# Reading a nanobody interface with acyl-CoA binding protein 1

The starting design is a 123-residue nanobody that lays its CDR3 loop against the helices of its target, acyl-CoA binding protein 1 (isoform A, from Bilateria). All structures and outcomes here are computed, and none has been measured in an assay.

Target sequence: MSELQEFNQAAEDVKNLNTTPGDNDLLELYSLYKQATVGDCNTDKPGFLDFKGKAKWEAWNNRKGMSNTDAQAAYITKVKALIAAVGLKS

Starting design: DVQLVESGGGLVQPGGSLRLSCAASGFTFSDYEMSWFRQAPGKEREFIGAISPTGGYIYYADSEKGRFTISRDNSKNTLYLQMNSLRPEDTAVYYCAAVDALSLLFDEEEPYWGQGTLVTVSS

Here is the predicted structure of the unmutated complex.
Amino acid sequence: MSELQEFNQAAEDVKNLNTTPGDNDLLELYSLYKQATVGDCNTDKPGFLDFKGKAKWEAWNNRKGMSNTDAQAAYITKVKALIAAVGLKS
Amino acid sequence: DVQLVESGGGLVQPGGSLRLSCAASGFTFSDYEMSWFRQAPGKEREFIGAISPTGGYIYYADSEKGRFTISRDNSKNTLYLQMNSLRPEDTAVYYCAAVDALSLLFDEEEPYWGQGTLVTVSS
């Protein structure tokens, strides 16, 4: 299975985790997903009215310079660790 | 159908306390990040704070001065806002909101909103 195929599978698997990941894990997954699919953060910092938007933006922007393929690998690794910890839904 | 119903609002004197509740139904409550907002007459809706699905993390707006406490009871599908040392400027309609925590991962957040409960702080 190619890295891209594994990445796509990991994105599907994250939707089926038995336990919703905590906030820090969600932001890590989000930032790696955006870096893997879009690349460096390309949007302006959002205003304060959207607290989650600010945290999401900062997490993504902090990945600047990470290659798409490195972000894919890190995403796959993170999802596999979560599956090992909480399992997938039947 | 998703429903969020706020209650506990009313008239209170300055310095008083109120506890607001938000009863949730139509979704798995423990999968959702819950939030409180308020809107004073003629003003933009203002974020107060949010609580993670398990209650492990609670976030307050930078402007919050420690008078309000957010909690949740997942066994009762209920979100709470404890408001102490109330001031006339706290007069507003208070709304709860719910966001599916996994929707964050894909930029798919669409909040559900309650109808609001009015809090009036009057001297």
């Amino acid at each position: 299975m190619s890295e891209l195929q594994e990445f796509n599978q990991a994105a599907e698997d994250v939707k089926n985790l038995n336990t919703t990941p905590g906030d820090n894990d969600l932001l890590e997954l989000y930032s790696l997903y955006k870096q893997a699919t879009v690349g460096d953060c390309n949007t302006d910092k959002p205003g304060f009215l959207d607290f989650k938007g600010k945290a999401k933006w900062e997490a993504w922007n902090n990945r600047k310079g990470m290659s798409n393929t490195d972000a894919q690998a890190a995403y796959i690794t993170k999802v596999k660790a979560l599956i090992a910890a909480v399992g997938l839904k039947s | 159908d998703v429903q969020l119903v706020e209650s506990g609002g009313g008239l209170v004197q300055p310095g008083g306390s109120l506890r607001l509740s938000c009863a949730a139904s139509g979704f798995t409550f423990s999968d959702y990040e819950m939030s409180w907002f308020r809107q004073a007459p003629g003003k933009e809706r203002e974020f107060i704070g949010a609580i993670s699905p398990t209650g492990g993390y609670i976030y307050y707006a930078d402007s919050e001065k420690g008078r309000f406490t957010i909690s949740r009871d997942n066994s009762k599908n209920t979100l709470y806002l404890q408001m102490n040392s109330l001031r006339p400027e706290d007069t507003a309609v208070y709304y709860c909101a719910a966001v599916d925590a996994l929707s964050l991962l894909f930029d798919e957040e669409e909040p559900y909103w309650g109808q609001g409960t009015l809090v009036t702080v009057s001297s």

Residues are numbered sequentially along each chain, not by an antibody scheme. In CDR3, binder Leu105 and Phe106 rest on a largely nonpolar patch formed by target Val14, Leu26, Leu29, Tyr30 and Tyr33. Binder Glu33, Asp107 and Glu109 pair with target lysines. Binder Tyr57, in CDR2, lies against target Asp23, while binder Phe47 and Tyr59 meet target Phe51.

Each mutant is made from, and compared with, the reference: the best design so far.

## 1. L105N

Q: What follows when L105N puts an amide in CDR3?

A: The mutant is predicted to bind more weakly and is set aside. Binder Leu105 touches target Val14, Leu26, Leu29 and Tyr30, whereas the mutant cannot be placed reliably. This greasy patch probably offers an amide little in return for shedding its water.

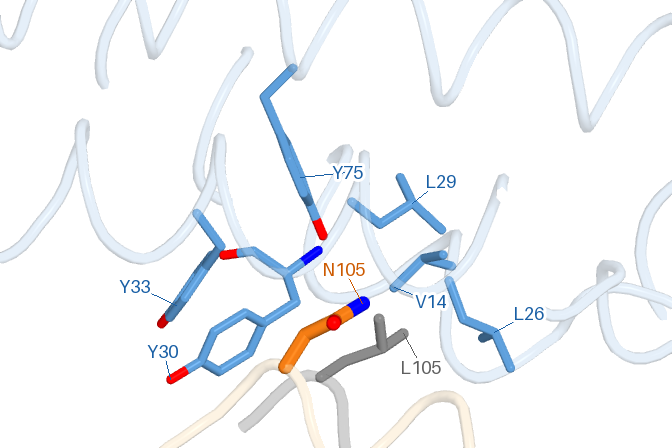
L105N near target Val14, Leu26, Leu29 and Tyr30, with the old side chain gray, the new one orange and target residues blue. These views use one predicted model apiece and draw its polar contacts as dashes; only those that persist from model to model count as bonds in the text.

## 2. L102I

Q: Does moving a side-chain branch with L102I matter?

A: The edit is computed to be favorable and enters the reference. In CDR3, Leu102 touches target Lys15, and Ile102 reaches Val14 as well. The new shape may fit better, even though binder Leu105 loses contact with target Val14 and binder Glu109 loses its salt bridge to target Lys56.

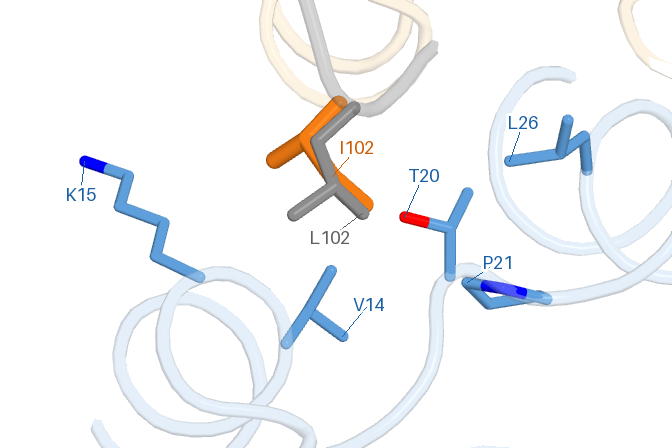
L102I beside target Val14, Lys15, Thr20 and Pro21.

## 3. F106W and D107G

Q: How do the neighboring CDR3 edits F106W and D107G fare?

A: They are predicted to destabilize the complex greatly, and neither is kept. Binder Phe106 contacts target Ala11, Val14, Lys15 and Tyr33, and binder Asp107 pairs with target Lys34 and Lys52. No dependable pose emerges for the mutant. Added bulk and lost charge could both contribute.

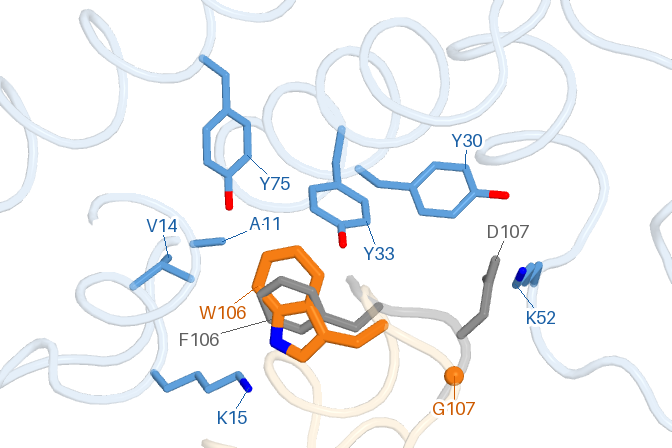
F106W and D107G with target Ala11, Val14, Lys15, Tyr33 and Lys52.

## 4. Y57R

Q: What does a positive charge in CDR2, from Y57R, do?

A: Predicted binding is about the same, so the reference stands. Binder Tyr57 touches target Asp23 and Leu27 and hydrogen-bonds to Asn24. Arg57 adds a salt bridge and a backbone hydrogen bond with Asp23 but leaves Leu27. The cost of taking charges out of water may offset the new bonds.

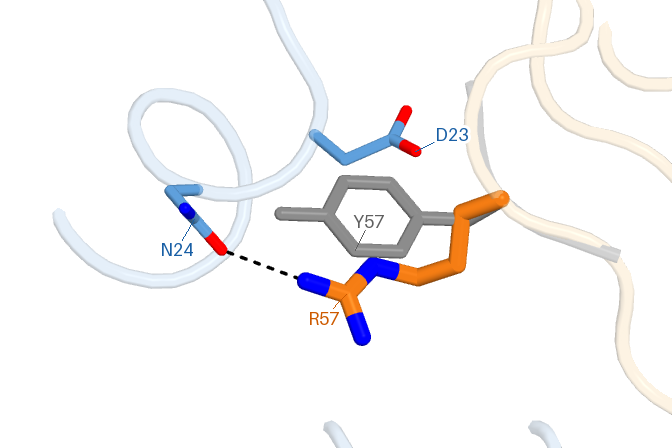
Y57R near target Asp23 and Asn24, with the old binder laid onto the new pose.

## 5. E33L and F106N

Q: What if E33L in CDR1 accompanies F106N in CDR3?

A: This mutant is expected to be a far weaker binder and is dropped. It gives up the salt bridge from binder Glu33 to target Lys56, along with the ring that meets target Val14 and Tyr33. Its placement is uncertain, and the two losses cannot be weighed separately.

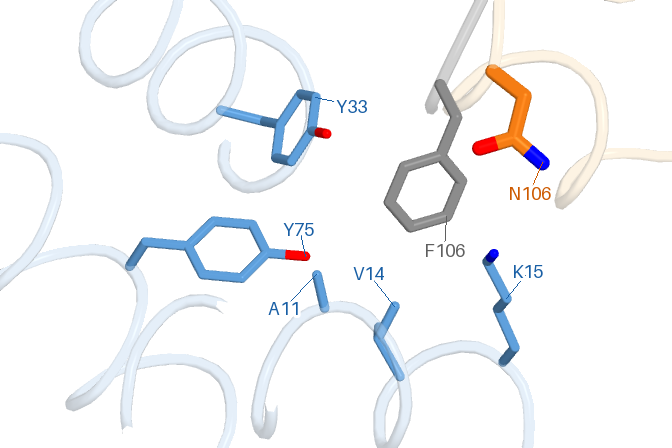
F106N among target Ala11, Val14, Lys15 and Tyr33.

## 6. F106P

Q: How does CDR3 respond to F106P?

A: The edit is computed to be strongly unfavorable, so Phe106 stays. The model finds no trustworthy arrangement for the complex. Proline is probably too short to span target Ala11, Val14, Lys15 and Tyr33 as phenylalanine does, and it also restricts the backbone.

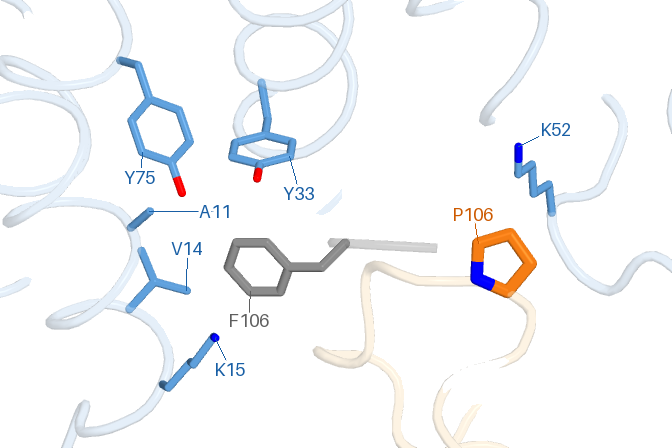
F106P laid onto the earlier design's pose, near target Ala11, Val14, Lys15 and Tyr33.

## 7. V99P

Q: What about proline earlier in CDR3, with V99P?

A: The mutant is predicted to bind far more weakly and is discarded. Binder Val99 rests on target Phe51, and no reliable contacts can be assigned to Pro99. Because proline lacks a backbone NH, it may distort the base of the loop and displace the residues that follow.

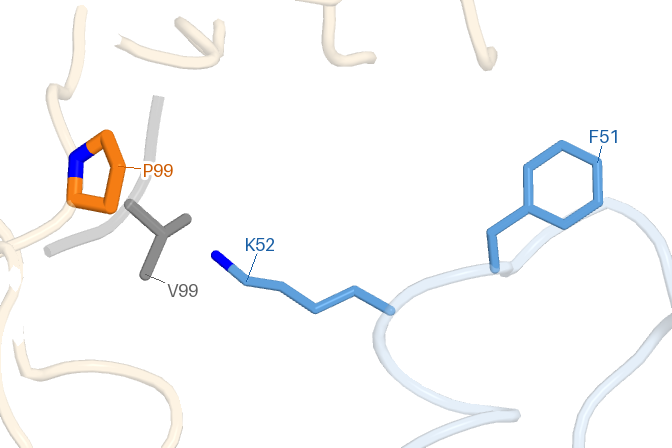
V99P beside target Phe51 and Lys52.

## 8. P53D and E109D

Q: What comes of placing aspartates in CDR2 and CDR3 with P53D and E109D?

A: The pair is predicted to destabilize the complex and is not kept. Binder Pro53 touches target Leu26, whereas Asp53 sits near the like charge of target Asp23. Binder position 109 trades proximity to target Asp50 for a salt bridge with Lys52. Repulsion at position 53 plausibly outweighs that gain, though neither edit is tested alone.

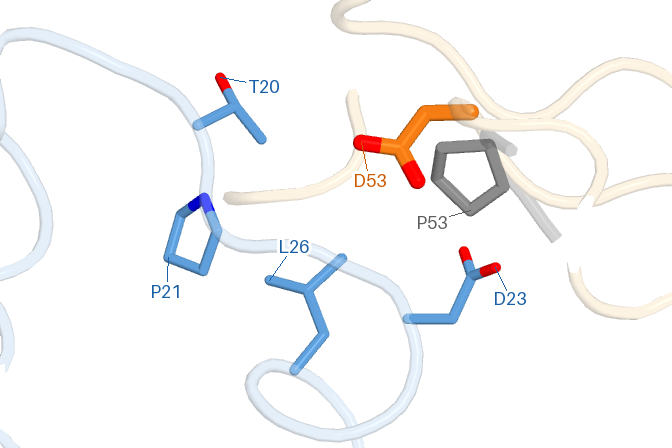
P53D near target Thr20, Pro21, Asp23 and Leu26.

## 9. L105V

Q: What is the effect of shortening a CDR3 side chain with L105V?

A: A weaker binder is expected, and the reference is unchanged. Binder Val105 retains leucine's contacts with target Leu26 and Leu29 but no longer reaches Tyr30. Valine is still nonpolar, but with one carbon fewer it probably fills the patch less completely.

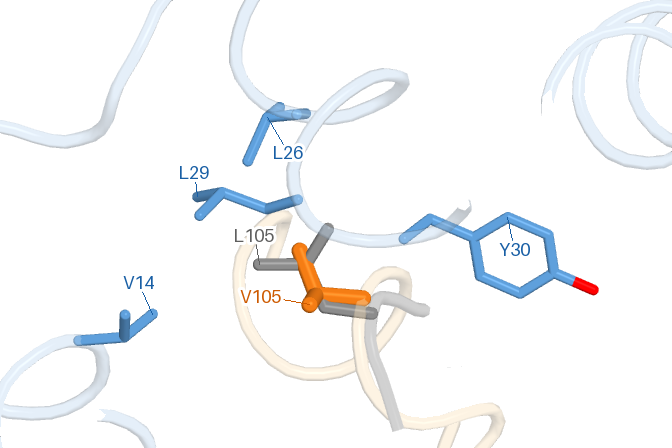
L105V against target Val14, Leu26, Leu29 and Tyr30.

## 10. F106Y

Q: F106Y adds a hydroxyl to a CDR3 ring. What results?

A: The edit is computed to be unfavorable and is left behind. Binder Tyr106 hydrogen-bonds to target Tyr75 and the backbone of Ala11, but loses phenylalanine's packing against Ala11 and Val14. The new bonds apparently do not repay the poorer nonpolar fit.

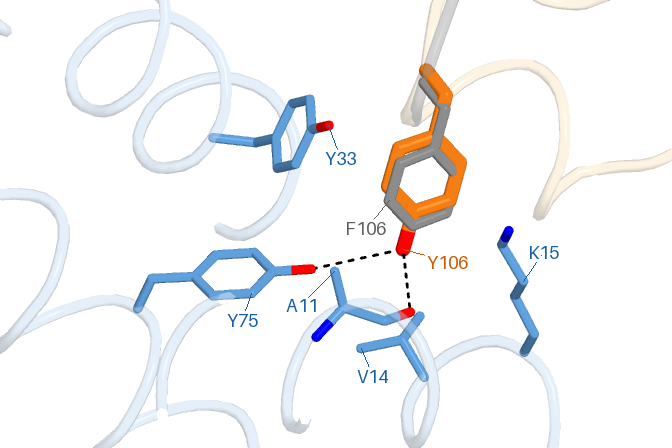
F106Y with target Ala11, Val14, Tyr33 and Tyr75.

## 11. P53W

Q: How does a large aromatic group in CDR2, from P53W, fare?

A: The mutant is predicted to bind more tightly and becomes the reference. Binder Pro53 meets only target Leu26. Trp53 also covers target Thr20 and Asp23 and hydrogen-bonds to the backbone of Pro21. The indole seems to suit this spot by combining a broad face with an NH donor. Elsewhere, binder Glu109 regains its salt bridge to target Lys56.

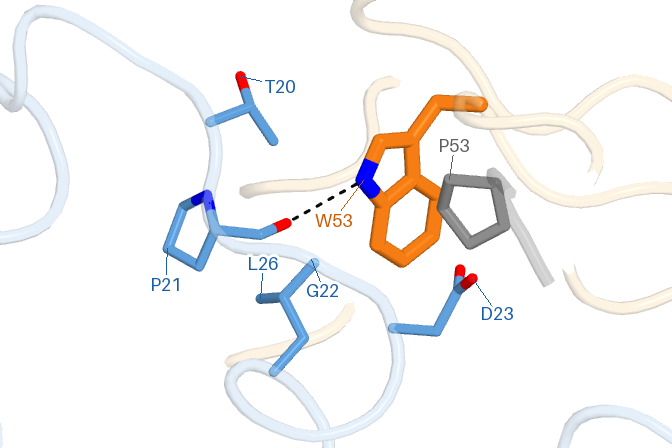
P53W beside target Thr20, Pro21, Asp23 and Leu26.

## 12. E33W and G56K

Q: What happens with E33W in CDR1 and G56K in CDR2?

A: Together they are predicted to destabilize the complex severely, and both are dropped. Binder Trp33 still touches target Lys52 but cannot form the salt bridge that Glu33 makes. Binder Lys56, like the glycine before it, only grazes the target around Asp23. The lost charge pair is a likely cause, although G56K may share responsibility.

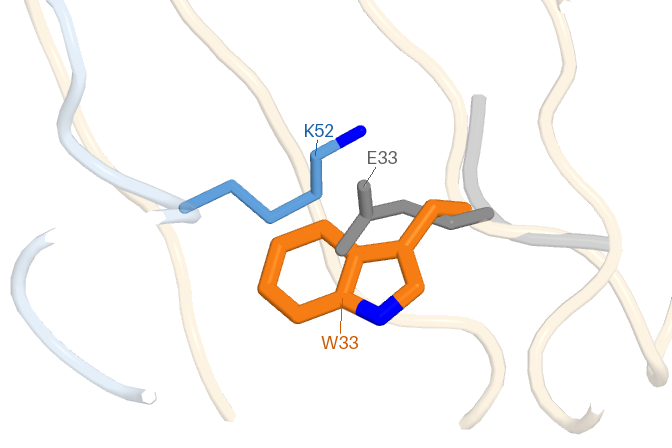
E33W next to target Lys52.

## 13. F106W

Q: What does F106W do on its own?

A: The mutant is expected to be a much weaker binder, so Phe106 remains. Binder Trp106 keeps target Val14, Lys15 and Tyr33 but loses Ala11, and binder Ile102 slips off target Lys15. These modest changes do not fully explain so large a drop, but the site may be too tight for an indole.

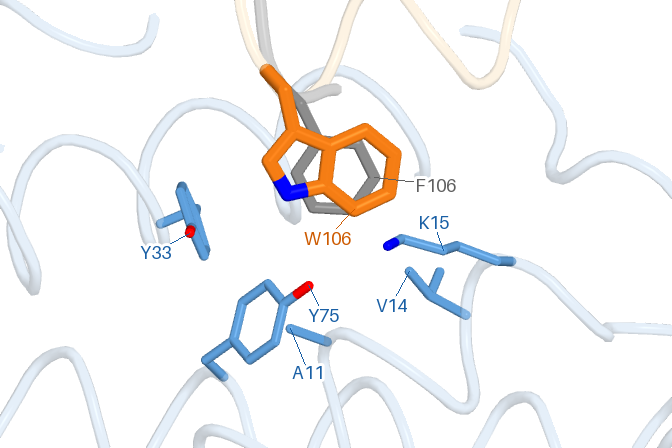
F106W among target Ala11, Val14, Lys15 and Tyr33.

## 14. Y57S and L105I

Q: How do Y57S in CDR2 and L105I in CDR3 perform together?

A: They are predicted to stabilize the complex, and both join the reference. Binder Tyr57 only brushes target Asp23 and Ala55, whereas Ser57 hydrogen-bonds to Asp23. Binder Ile105 keeps target Val14, Leu26 and Leu29 but leaves Tyr30, which also loses its hydrogen bond to binder Asp107. The gain could come from the serine's bonding, the isoleucine's shape or both.

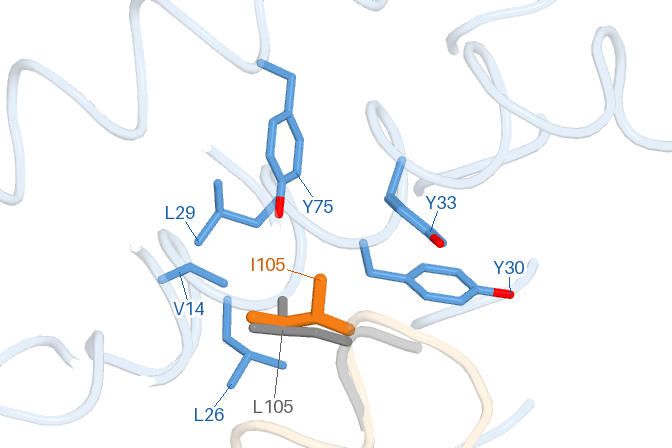
L105I against target Val14, Leu26, Leu29 and Tyr30.

## 15. L104H and I105L

Q: What follows when L104H is combined with the reversal I105L in CDR3?

A: The mutant is predicted to bind more weakly, and the reference holds. Binder Leu105 regains target Tyr30, while His104 lacks the contact that Leu104 makes with target Leu26. Hydrogen bonding from CDR2 to target Asp23 also thins. Polar histidine may suit Leu26 poorly, but the reversal could matter too.

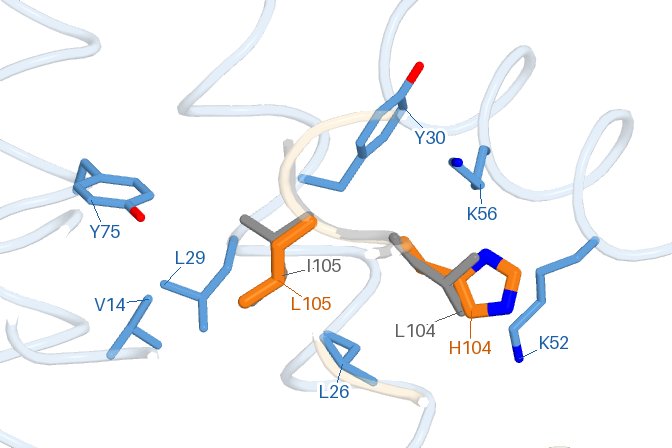
L104H and I105L near target Leu26, Tyr30, Lys52 and Lys56.

## 16. S35N and A50S

Q: What do S35N in CDR1 and A50S in CDR2 change?

A: The pair is computed to be roughly neutral and is not adopted. Neither serine nor asparagine at binder position 35 makes lasting contact with the target. Binder Ser50 loses alanine's contact with target Phe51, which therefore seems to contribute little.

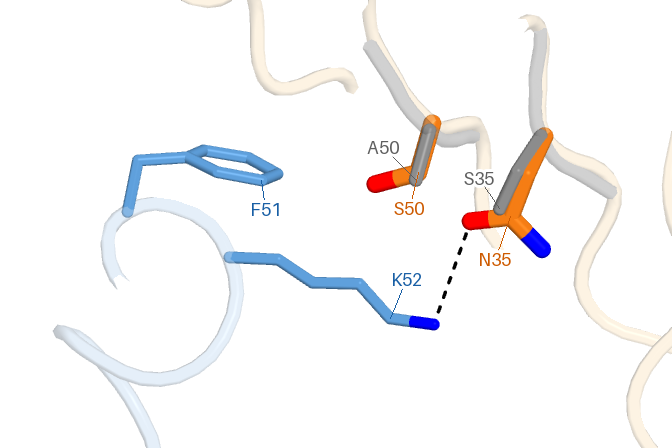
S35N and A50S with target Phe51 and Lys52.

## 17. L104M and F106P

Q: How does CDR3 fare with L104M alongside F106P?

A: A far weaker binder is expected, and neither edit is carried forward. In the reference, binder Leu104 lies against target Leu26 and Lys52, and Phe106 lies between target Val14 and Tyr33. The mutant has no well-defined placement. F106P alone is strongly unfavorable in mutant 6, so this says little about methionine.

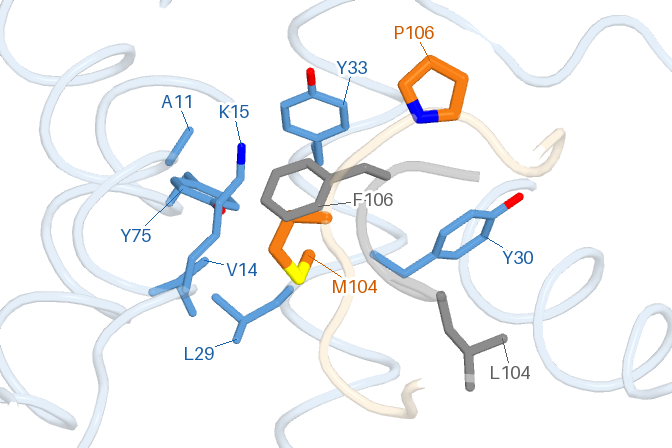
L104M and F106P laid onto the earlier design's pose, near target Val14, Leu29, Tyr30 and Tyr33.

## 18. S35M and L104V

Q: What is the outcome of S35M in CDR1 with L104V in CDR3?

A: The combination is computed to be highly unfavorable and is rejected. Binder Met35 gains a contact with target Leu49. Binder Val104 touches target Lys56 but loses leucine's backbone hydrogen bond to it and the packing on Leu26 and Lys52. CDR2 also loses hydrogen bonds to target Asp23, suggesting a wider shift that either edit could cause.

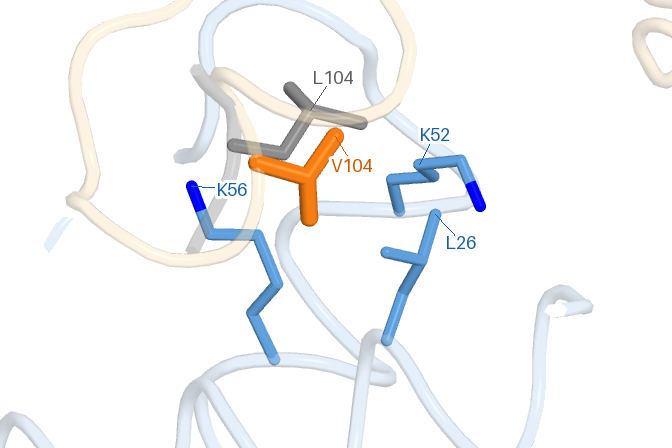
L104V beside target Leu26, Lys52 and Lys56.

## The final design and what the target wants

The best design is mutant 14, which carries P53W, Y57S, L102I and L105I. It is predicted to bind far more tightly than the starting design, and its interface is modelled with confidence.

Final design: DVQLVESGGGLVQPGGSLRLSCAASGFTFSDYEMSWFRQAPGKEREFIGAISWTGGSIYYADSEKGRFTISRDNSKNTLYLQMNSLRPEDTAVYYCAAVDAISLIFDEEEPYWGQGTLVTVSS

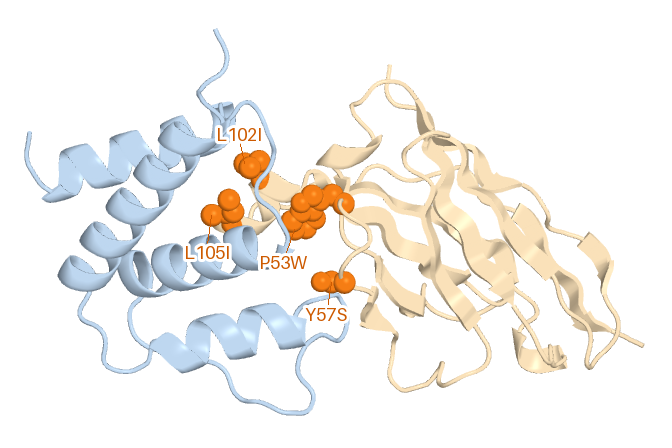
The whole final complex, with the target pale blue, the binder pale orange and side chains that differ from the start as orange spheres.

The predictions favor a closely fitted nonpolar core in CDR3. Binder position 106 calls for phenylalanine against target Ala11, Val14, Lys15 and Tyr33. Position 105 suits isoleucine or leucine over target Leu26 and Leu29, and position 102 prefers isoleucine to leucine. Leucine is the best-supported choice at 104, although its replacements appear only in paired edits.

Around that core, the predictions favor binder Trp53 against the target's Thr20 to Leu26 stretch. Small hydroxyl side chains at binder positions 52, 54 and 57 hydrogen-bond to target Asp23 in the best design. Acidic binder residues at 33, 107 and 109 complement target Lys34, Lys52 and Lys56, though their separate contributions are not isolated.

On the binder, the predictions argue against proline at 99 or 106, a larger or hydroxylated ring at 106, and a smaller or polar side chain at 105. Less firmly, they discourage an acid at 53 and the removal of the acids at 33 and 107. Extra hydrogen bonds or salt bridges do not by themselves ensure tighter predicted binding, particularly when they come at the expense of nonpolar packing.